Student: The target is a PPOX class F420-dependent oxidoreductase from an Anaerolineales bacterium, possibly just one domain, and the binder is a 93-residue minibinder.

Target: MVTLTDLGNEQFISLETFRKNGQGVKTPVWVVGEGDKVYVWTQRESWKVKRIRNNSQVRLAKSDQRGNTSGEWVSAQAHVLDTPEERAKMRQRLTQKYGLMARLFLLMGRLRGNSDGQVVIEISAE

Starting design: LLKIVKKKLEKALKIKDKEERFEAIEQIFFELFRDMRREVKKAKDEEEKDKILEKYAKYLLYVIDKQKKKDPNYFDFDDLFAIYEQALEEEEQ

The two are predicted to dock like this:
Amino acid sequence: MVTLTDLGNEQFISLETFRKNGQGVKTPVWVVGEGDKVYVWTQRESWKVKRIRNNSQVRLAKSDQRGNTSGEWVSAQAHVLDTPEERAKMRQRLTQKYGLMARLFLLMGRLRGNSDGQVVIEISAE
Amino acid sequence: LLKIVKKKLEKALKIKDKEERFEAIEQIFFELFRDMRREVKKAKDEEEKDKILEKYAKYLLYVIDKQKKKDPNYFDFDDLFAIYEQALEEEEQ
């Protein structure tokens, strides 16, 4: 049985968020596991954020680089954290897990003046 | 390196076929990530690493901005991460 904690250790997962009519939309995302929760860093203006604000139910599965999913889908609850403090925590998590790549992407955002354009999705067990 | 990147991007953007253009630009990103990692491996301290990262961040942003005029829906964050991982895997071989 795959747990939320197991998925937090993956490089990629597929995050399924739901439209108002119940239709699922699957998108590949970076994840960072911390404690019993999983964190996703994404753009504030993305459709996945809008869907989560409307419906906090999500599902997660292991994904490869090309978006092919494998294994069990895990049901979870998600909510959006949009404060400077939560973004700073997420930058630390990303740097610890992804090292050089995280430093590069965070720097690119800073150079564009867009370092506050992201939000954190906190995913926890149902 | 910037002069070479600009030349390659100019050629890639003239390619008519969308898939061929995507692959040519993908190769540009791949080479940038590969070259960046090679320079970072030689860096003596964190300050030198930061300077290398800033240099390559600017190159990457240049390519992103220029190609968006032609293909605004390509090379999002996840695409770039996948290209980076591919460059990492090929160096290990």
């Amino acid at each position: 049985m795959v747990t939320l904690t197991d998925l937090g250790n993956e490089q990629f997962i597929s995050l399924e968020t739901f439209r108002k009519n119940g239709q699922g939309v699957k998108t590949p995302v970076w994840v960072v596991g911390e404690g019993d929760k999983v964190y996703v860093w994404t753009q504030r203006e993305s459709w996945k954020v809008k869907r989560i604000r409307n419906n906090s139910q999500v599902r997660l599965a292991k994904s490869d680089q090309r978006g092919n999913t494998s294994g069990e889908w895990v049901s979870a609850q998600a909510h959006v954290l949009d404060t400077p403090e939560e973004r700073a925590k997420m930058r630390q998590r990303l740097t610890q897990k992804y090292g050089l790549m995280a430093r590069l992407f965070l720097l690119m955002g800073r150079l564009r003046g867009n370092s506050d354009g992201q939000v954190v999705i906190e995913i926890s067990a149902e | 390196l910037l002069k070479i990147v600009k030349k390659k991007l100019e050629k890639a953007l003239k390619i008519k076929d969308k898939e061929e253009r995507f692959e040519a630009i993908e190769q540009i990103f791949f080479e940038l990530f590969r070259d960046m990692r090679r320079e970072v491996k030689k860096a003596k301290d964190e300050e030198e690493k930061d300077k290398i990262l800033e240099k390559y961040a600017k190159y990457l942003l240049y390519v992103i901005d220029k190609q968006k005029k032609k293909d605004p829906n390509y090379f999002d964050f996840d695409d770039l991460f996948a290209i980076y991982e591919q460059a990492l895997e090929e160096e290990e071989q």

How does the binder sit?

Tutor: All structures and binding effects here are computed, and none is a laboratory measurement. The binder's second and third helices lie against a greasy helical stretch of the target, including Leu100, Leu104, Leu107 and Met108. Binder Glu46 and Asp50 form salt bridges with target Arg103, and binder Asp65 with target Arg112. The fourth helix reaches target Phe12, Trp30 and Phe105. Each mutant is compared with the baseline, the best design so far.

Student: Take valine 40 to lysine, glutamate 54 to aspartate and tyrosine 84 to glutamine. Val40 rests on target Leu100, Glu54 grazes Leu107 and Leu111, and Tyr84 covers Met101. What happens?

Tutor: The combination is computed to be strongly unfavorable, and the model cannot place the binder reliably. Polar replacements beside greasy Leu100 and Met101 may be responsible, but no mutation can be singled out.

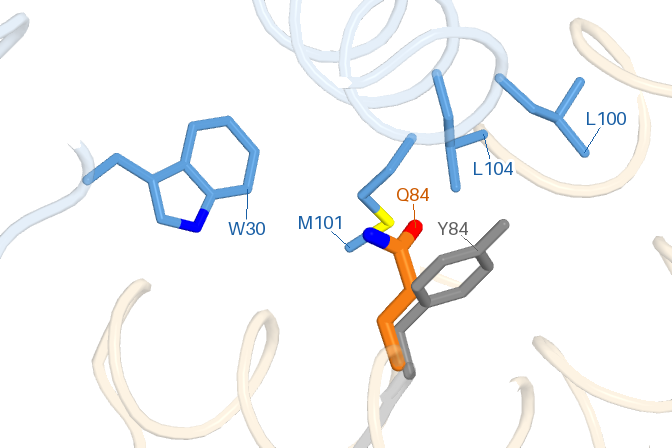
Tyrosine 84 to glutamine, overlaid on the earlier pose near target Trp30, Leu100, Met101 and Leu104, with the old side chain gray, the new orange and the target blue. Dashes in these pictures mark polar contacts in a single prediction; the text goes by what most predictions agree on, which may be fewer bonds.

Student: What about tyrosine 74 to glutamate, in a binder loop with no lasting target contact?

Tutor: It is computed to be neutral, so the baseline stays. Glu74 also stays clear of the target, and binder Phe33 leaves target Met101 at no apparent cost.

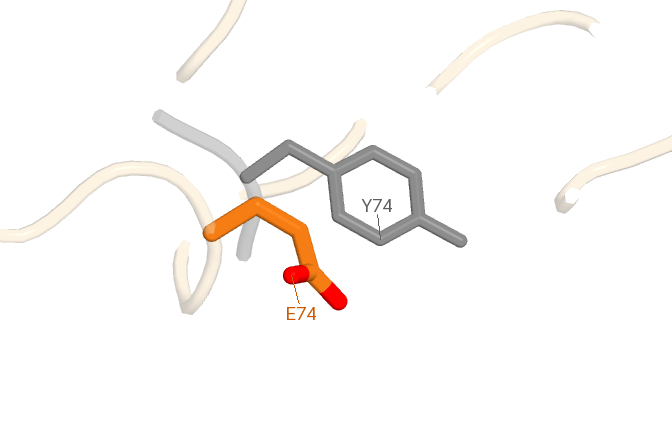
Tyrosine 74 to glutamate, with no target residue near enough to draw.

Student: And phenylalanine 81 to proline? That ring touches target Phe12, Trp30, Tyr98 and Met101.

Tutor: This is computed to be favorable and becomes the baseline. Pro81 keeps Phe12 and Trp30, trading the others for Phe105. Binder Phe77 and Leu80 reach target Met108, and binder Asp78 hydrogen bonds to target Thr42, though binder Phe33 leaves Leu104. Proline often disrupts helices, but here its compact ring may let the fourth helix settle closer.

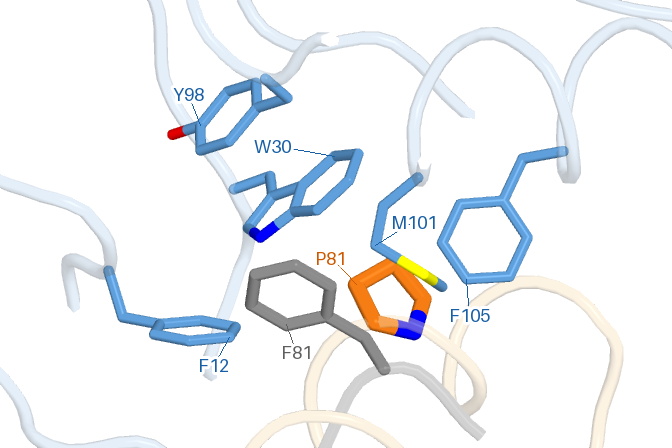
Phenylalanine 81 to proline, with target Phe12, Trp30, Tyr98, Met101 and Phe105.

Student: Consider lysine 66 to glutamate, phenylalanine 77 to aspartate and glutamine 86 to arginine. Lys66 has no steady partner, Phe77 lies on target Phe105 and Met108, and Gln86 touches target Gln65 and Arg66.

Tutor: Together they are computed to be favorable, and all carry forward. Asp77 exchanges greasy packing for a salt bridge with target Arg112, a plausible but unisolated source of the gain. Arg86 retains a hydrogen bond to Gln65's backbone, despite the like charge of Arg66, while Glu66 stays off the target.

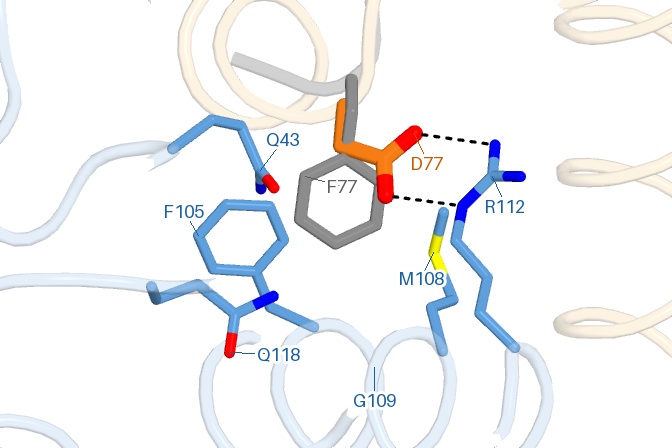
Phenylalanine 77 to aspartate, with target Gln43, Phe105, Met108 and Arg112.

Student: How does lysine 49 to isoleucine fare? The lysine only brushes target Arg103.

Tutor: The computed effect is neutral, and it is not kept. Ile49 skims Leu100 and Arg103, probably too lightly to matter. Binder Asp78 also loses a salt bridge to target Lys48.

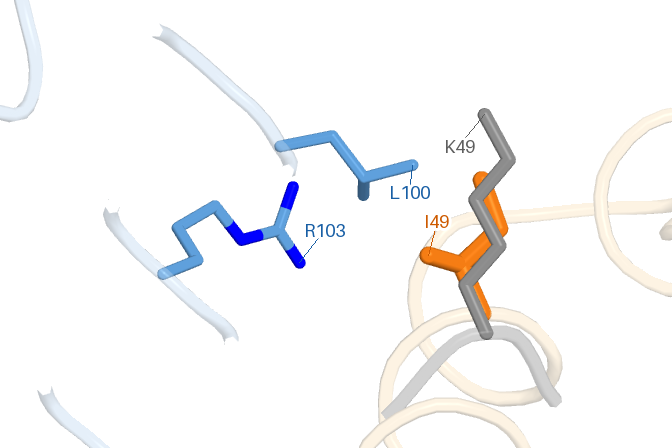
Lysine 49 to isoleucine, with target Leu100 and Arg103.

Student: Try leucine 53 to isoleucine with glutamate 89 to aspartate. Leu53 nestles against target Leu100, Arg103 and Leu104, while Glu89 hydrogen bonds to Gln65 and pairs with Arg66.

Tutor: The pair is computed to be very unfavorable. Ile53 has the same neighbors, and the shorter Asp89 keeps Gln65 but loses the salt bridge. That loss or isoleucine's different branching could be the cause.

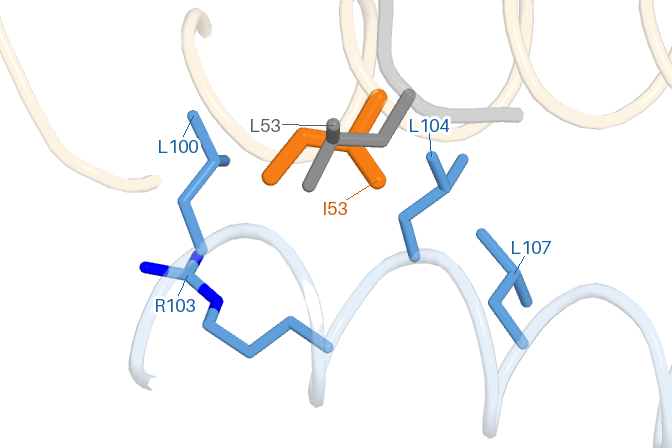
Leucine 53 to isoleucine, with target Leu100, Arg103, Leu104 and Leu107.

Student: What of leucine 61 to arginine? Leu61 leans on target Met108, Leu111 and Arg112.

Tutor: It is computed to be favorable and joins the baseline. Arg61 preserves that packing and adds a hydrogen bond to Met108's backbone, which likely outweighs repulsion from Arg112. Meanwhile, binder Asp76 replaces binder Asp65 as a partner for Arg112.

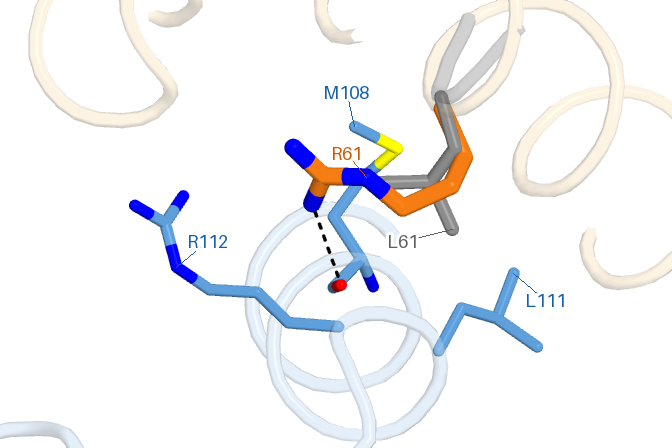
Leucine 61 to arginine, with target Met108, Leu111 and Arg112.

Student: Suppose we combine arginine 61 to leucine with glutamate 90 to leucine. Arg61 has that backbone bond, and Glu90 just grazes target Arg66.

Tutor: That is computed to be strongly unfavorable. Leu61 still packs but cannot make the bond, and Leu90 finds no steady contact. Undoing the previous gain probably explains part of the drop, and losing an acid near Arg66 may add to it.

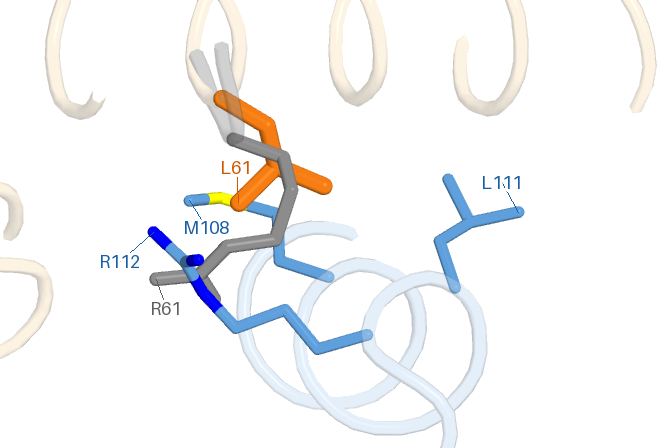
Arginine 61 to leucine, with target Met108, Leu111 and Arg112.

Student: And alanine 82 to glycine, where the methyl group sits on target Phe12?

Tutor: This one is computed to be unfavorable. Gly82 hardly reaches Phe12 or Gln65. Removing the methyl presumably weakens packing, and glycine may also loosen the helix.

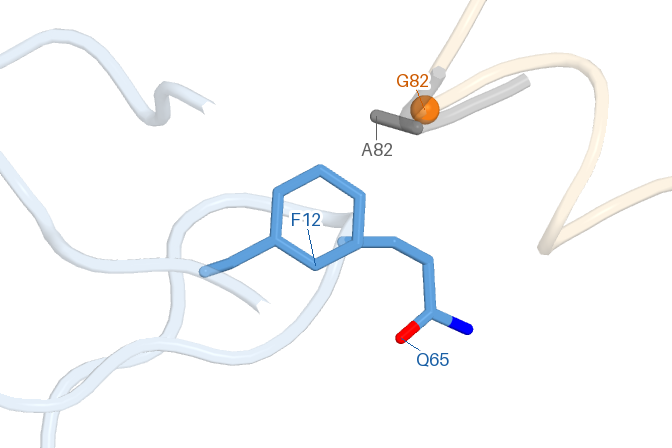
Alanine 82 to glycine, with target Phe12 and Gln65.

Student: What if arginine 61 to leucine accompanies alanine 82 to glycine, changing the residues at target Met108 and Phe12 together?

Tutor: The result is computed to be unfavorable by a wide margin. The backbone bond and close Phe12 packing both go, as does binder Glu89's salt bridge to target Arg66. Each replacement is predicted to be the poorer choice separately, so their costs seem to accumulate.

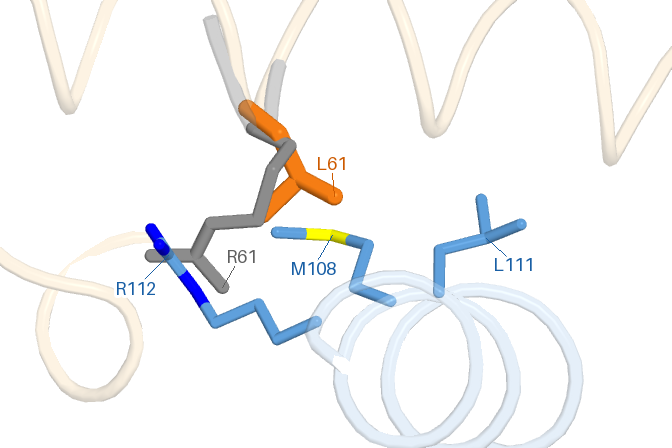
Arginine 61 to leucine, shown with target Met108, Leu111 and Arg112.

Student: How about glutamate 31 to aspartate and arginine 37 to histidine? Neither original residue holds a target contact.

Tutor: They are computed to be neutral and are left behind. The replacements also stay off the target, which probably explains the tolerance.

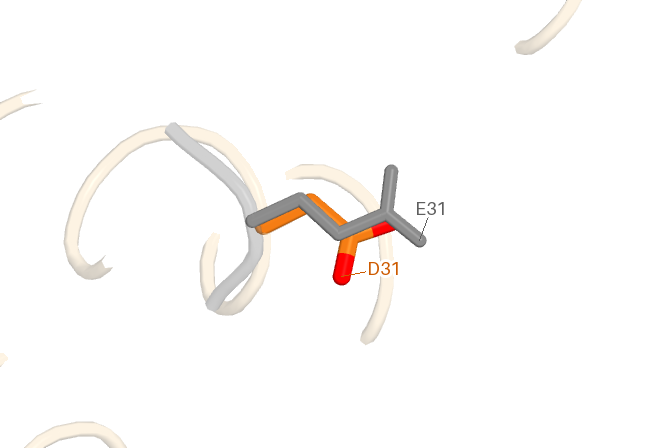
Glutamate 31 to aspartate, with no target residue within drawing range.

Student: Take leucine 60 to alanine plus arginine 61 to leucine. Leu60 presses on target Leu104 and Met108, beside Arg61's backbone bond.

Tutor: This mutant is computed to be highly unfavorable. Ala60 loses Leu104 and scarcely meets Met108, and Leu61 lacks the bond. Both plausibly weaken the hold on this helix, although alanine's own share is unknown.

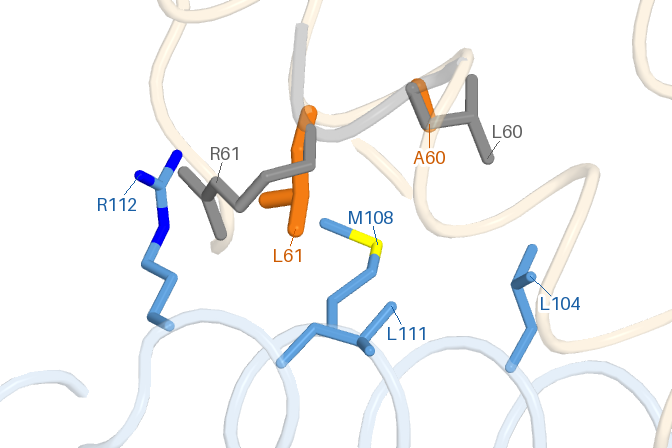
Leucine 60 to alanine and arginine 61 to leucine, with target Leu104, Met108, Leu111 and Arg112.

Student: What does leucine 53 to tryptophan do, in that spot among target Leu100, Arg103 and Leu104?

Tutor: On its own, it is computed to be strongly unfavorable. Trp53 touches both leucines but loses Arg103, and binder Val40 comes away from Leu100. The large ring seems to fit poorly, so being hydrophobic is not enough here.

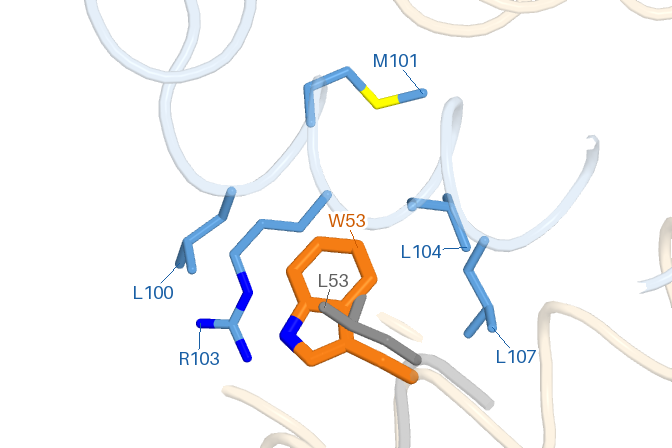
Leucine 53 to tryptophan, with target Leu100, Arg103, Leu104 and Leu107.

Student: And leucine 80 to phenylalanine with alanine 82 to leucine? Leu80 touches target Met108, and Ala82 touches Phe12.

Tutor: These are computed to be favorable, and both enter the baseline. Phe80 spans Leu104, Phe105 and Met108, while Leu82 spreads over Phe12, Pro28 and Gln65. Binder Ile64 and Asp77 also meet Met108, though Asp76 loses its salt bridge. The larger side chains likely fill spare room, but their contributions cannot be separated.

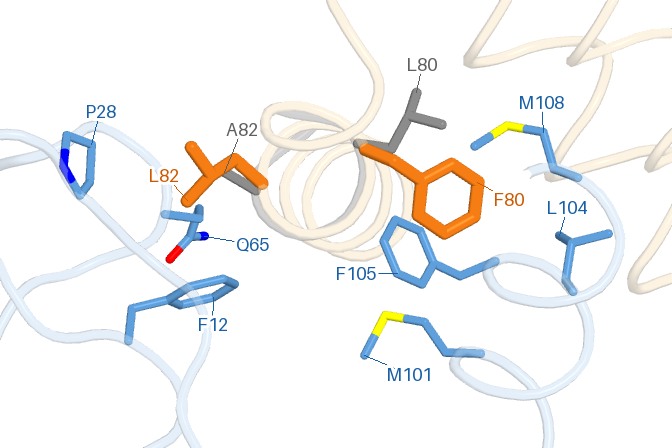
Leucine 80 to phenylalanine and alanine 82 to leucine, with target Phe12, Pro28, Gln65, Leu104, Phe105 and Met108.

Student: Consider methionine 36 to tryptophan, arginine 61 to serine and proline 81 to valine. Met36 skims target Leu100 and Leu104, Arg61 bonds to Met108's backbone, and Pro81 rests on Phe12 and Trp30.

Tutor: The set is computed to be very unfavorable. Trp36 packs against Leu100, Met101 and Leu104, and Val81 keeps proline's partners, but Ser61 touches only Arg112. Losing arginine's bond and reach to Leu111 is a reasonable suspect, although the other mutations may contribute.

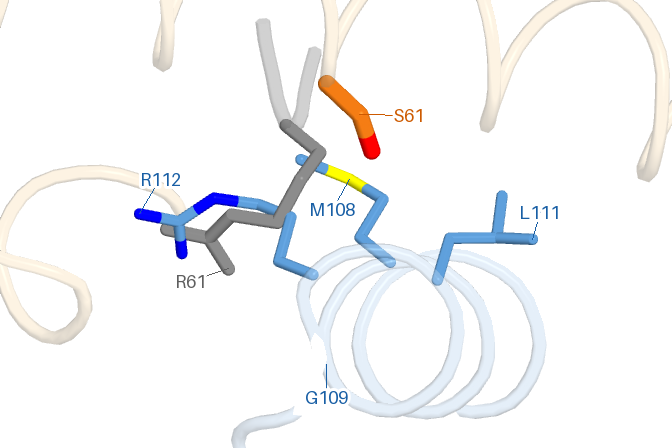
Arginine 61 to serine, with target Met108, Gly109, Leu111 and Arg112.

Student: What about alanine 57 to glutamate? Ala57 lies against target Leu107 and Met108.

Tutor: It is computed to be severely unfavorable, and no dependable binding arrangement emerges. A longer, charged side chain probably cannot fit in this snug, greasy spot.

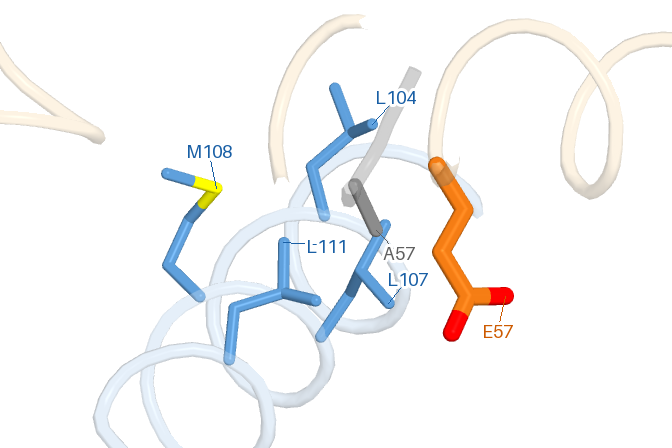
Alanine 57 to glutamate, with target Leu104, Leu107, Met108 and Leu111.

Student: Try leucine 53 to alanine and glutamate 89 to tryptophan. Leu53 still contacts target Leu100, Arg103 and Leu104, and Glu89 engages Gln65 and Arg66.

Tutor: Together these are computed to be strongly unfavorable. Ala53 only grazes the target's leucines, and Trp89 lies on Gln65 without the hydrogen bond or salt bridge. Either loss could matter. Along with the other mutants at 53, this suggests a preference for leucine's size and shape.

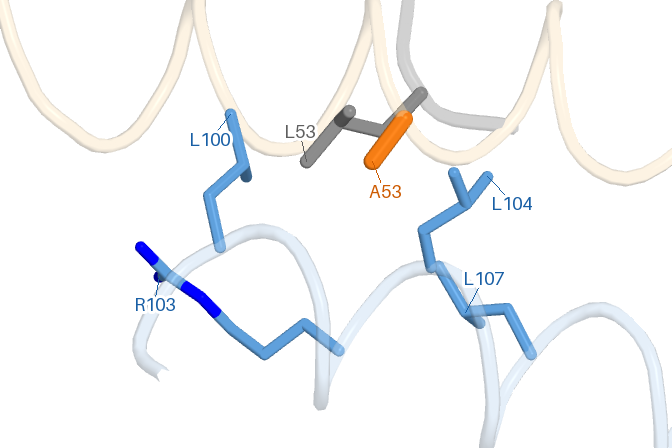
Leucine 53 to alanine, with target Leu100, Arg103, Leu104 and Leu107.

Student: How do aspartate 77 to glutamate, aspartate 78 to glutamine and glutamate 85 to serine fare? Asp77 contacts target Met108 and Arg112. Asp78 hydrogen bonds to Thr42 and Gln43 and pairs with Lys48, and Glu85 hydrogen bonds to Gln11.

Tutor: They are computed to be unfavorable, so the baseline stands. Glu77 keeps the Arg112 salt bridge but leaves Met108. Gln78 stays against Thr42 and Gln43 without the hydrogen bonds or salt bridge, and Ser85 loses Gln11. The thinner polar network is the likely cost.

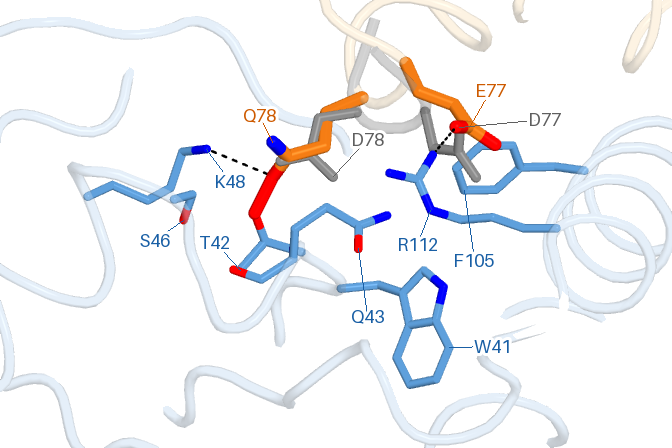
Aspartate 77 to glutamate and aspartate 78 to glutamine, with target Thr42, Gln43, Lys48 and Arg112.

Student: Which design comes out best overall?

Tutor: The one carrying Arg61, Glu66, Asp77, Phe80, Pro81, Leu82 and Arg86. It is computed to be far more favorable than the start, with a confidently predicted interface.

Final design: LLKIVKKKLEKALKIKDKEERFEAIEQIFFELFRDMRREVKKAKDEEEKDKILEKYAKYLRYVIDEQKKKDPNYFDDDDFPLIYERALEEEEQ

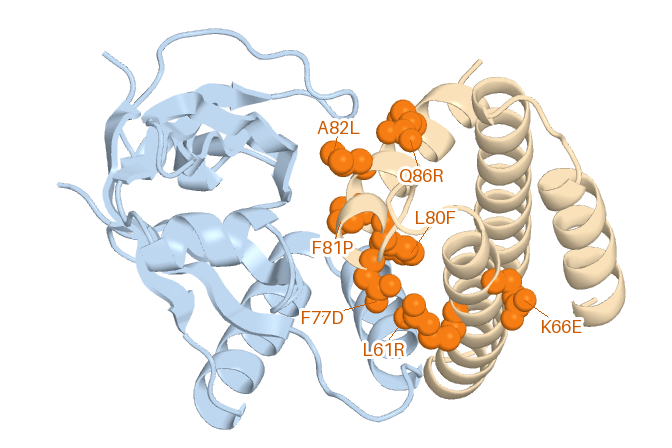
The final complex, with the target pale blue, the binder pale orange and side chains that differ from the start as orange spheres.

Student: So what does this target want from a binder?

Tutor: The predictions favor closely fitted hydrophobic side chains along target Leu100 to Met108: leucine at binder positions 53 and 60, a small alanine at 57 and phenylalanine at 80. Against target Phe12, they favor a compact proline at 81 and leucine at 82. Around this core, they favor arginine at 61 to reach Met108's backbone, and acids at 77, 78, 85 and 89 facing target Arg112, Lys48, Gln11 and Arg66, respectively. Support is firmest at 57, 61 and 81 and for leucine over tryptophan at 53, where single mutations isolate the effect.

The predictions disfavor bulk at 53, glutamate at 57, glycine at 82, losing arginine at 61, and combinations that strip the fourth helix of its hydrogen bonds and salt bridges.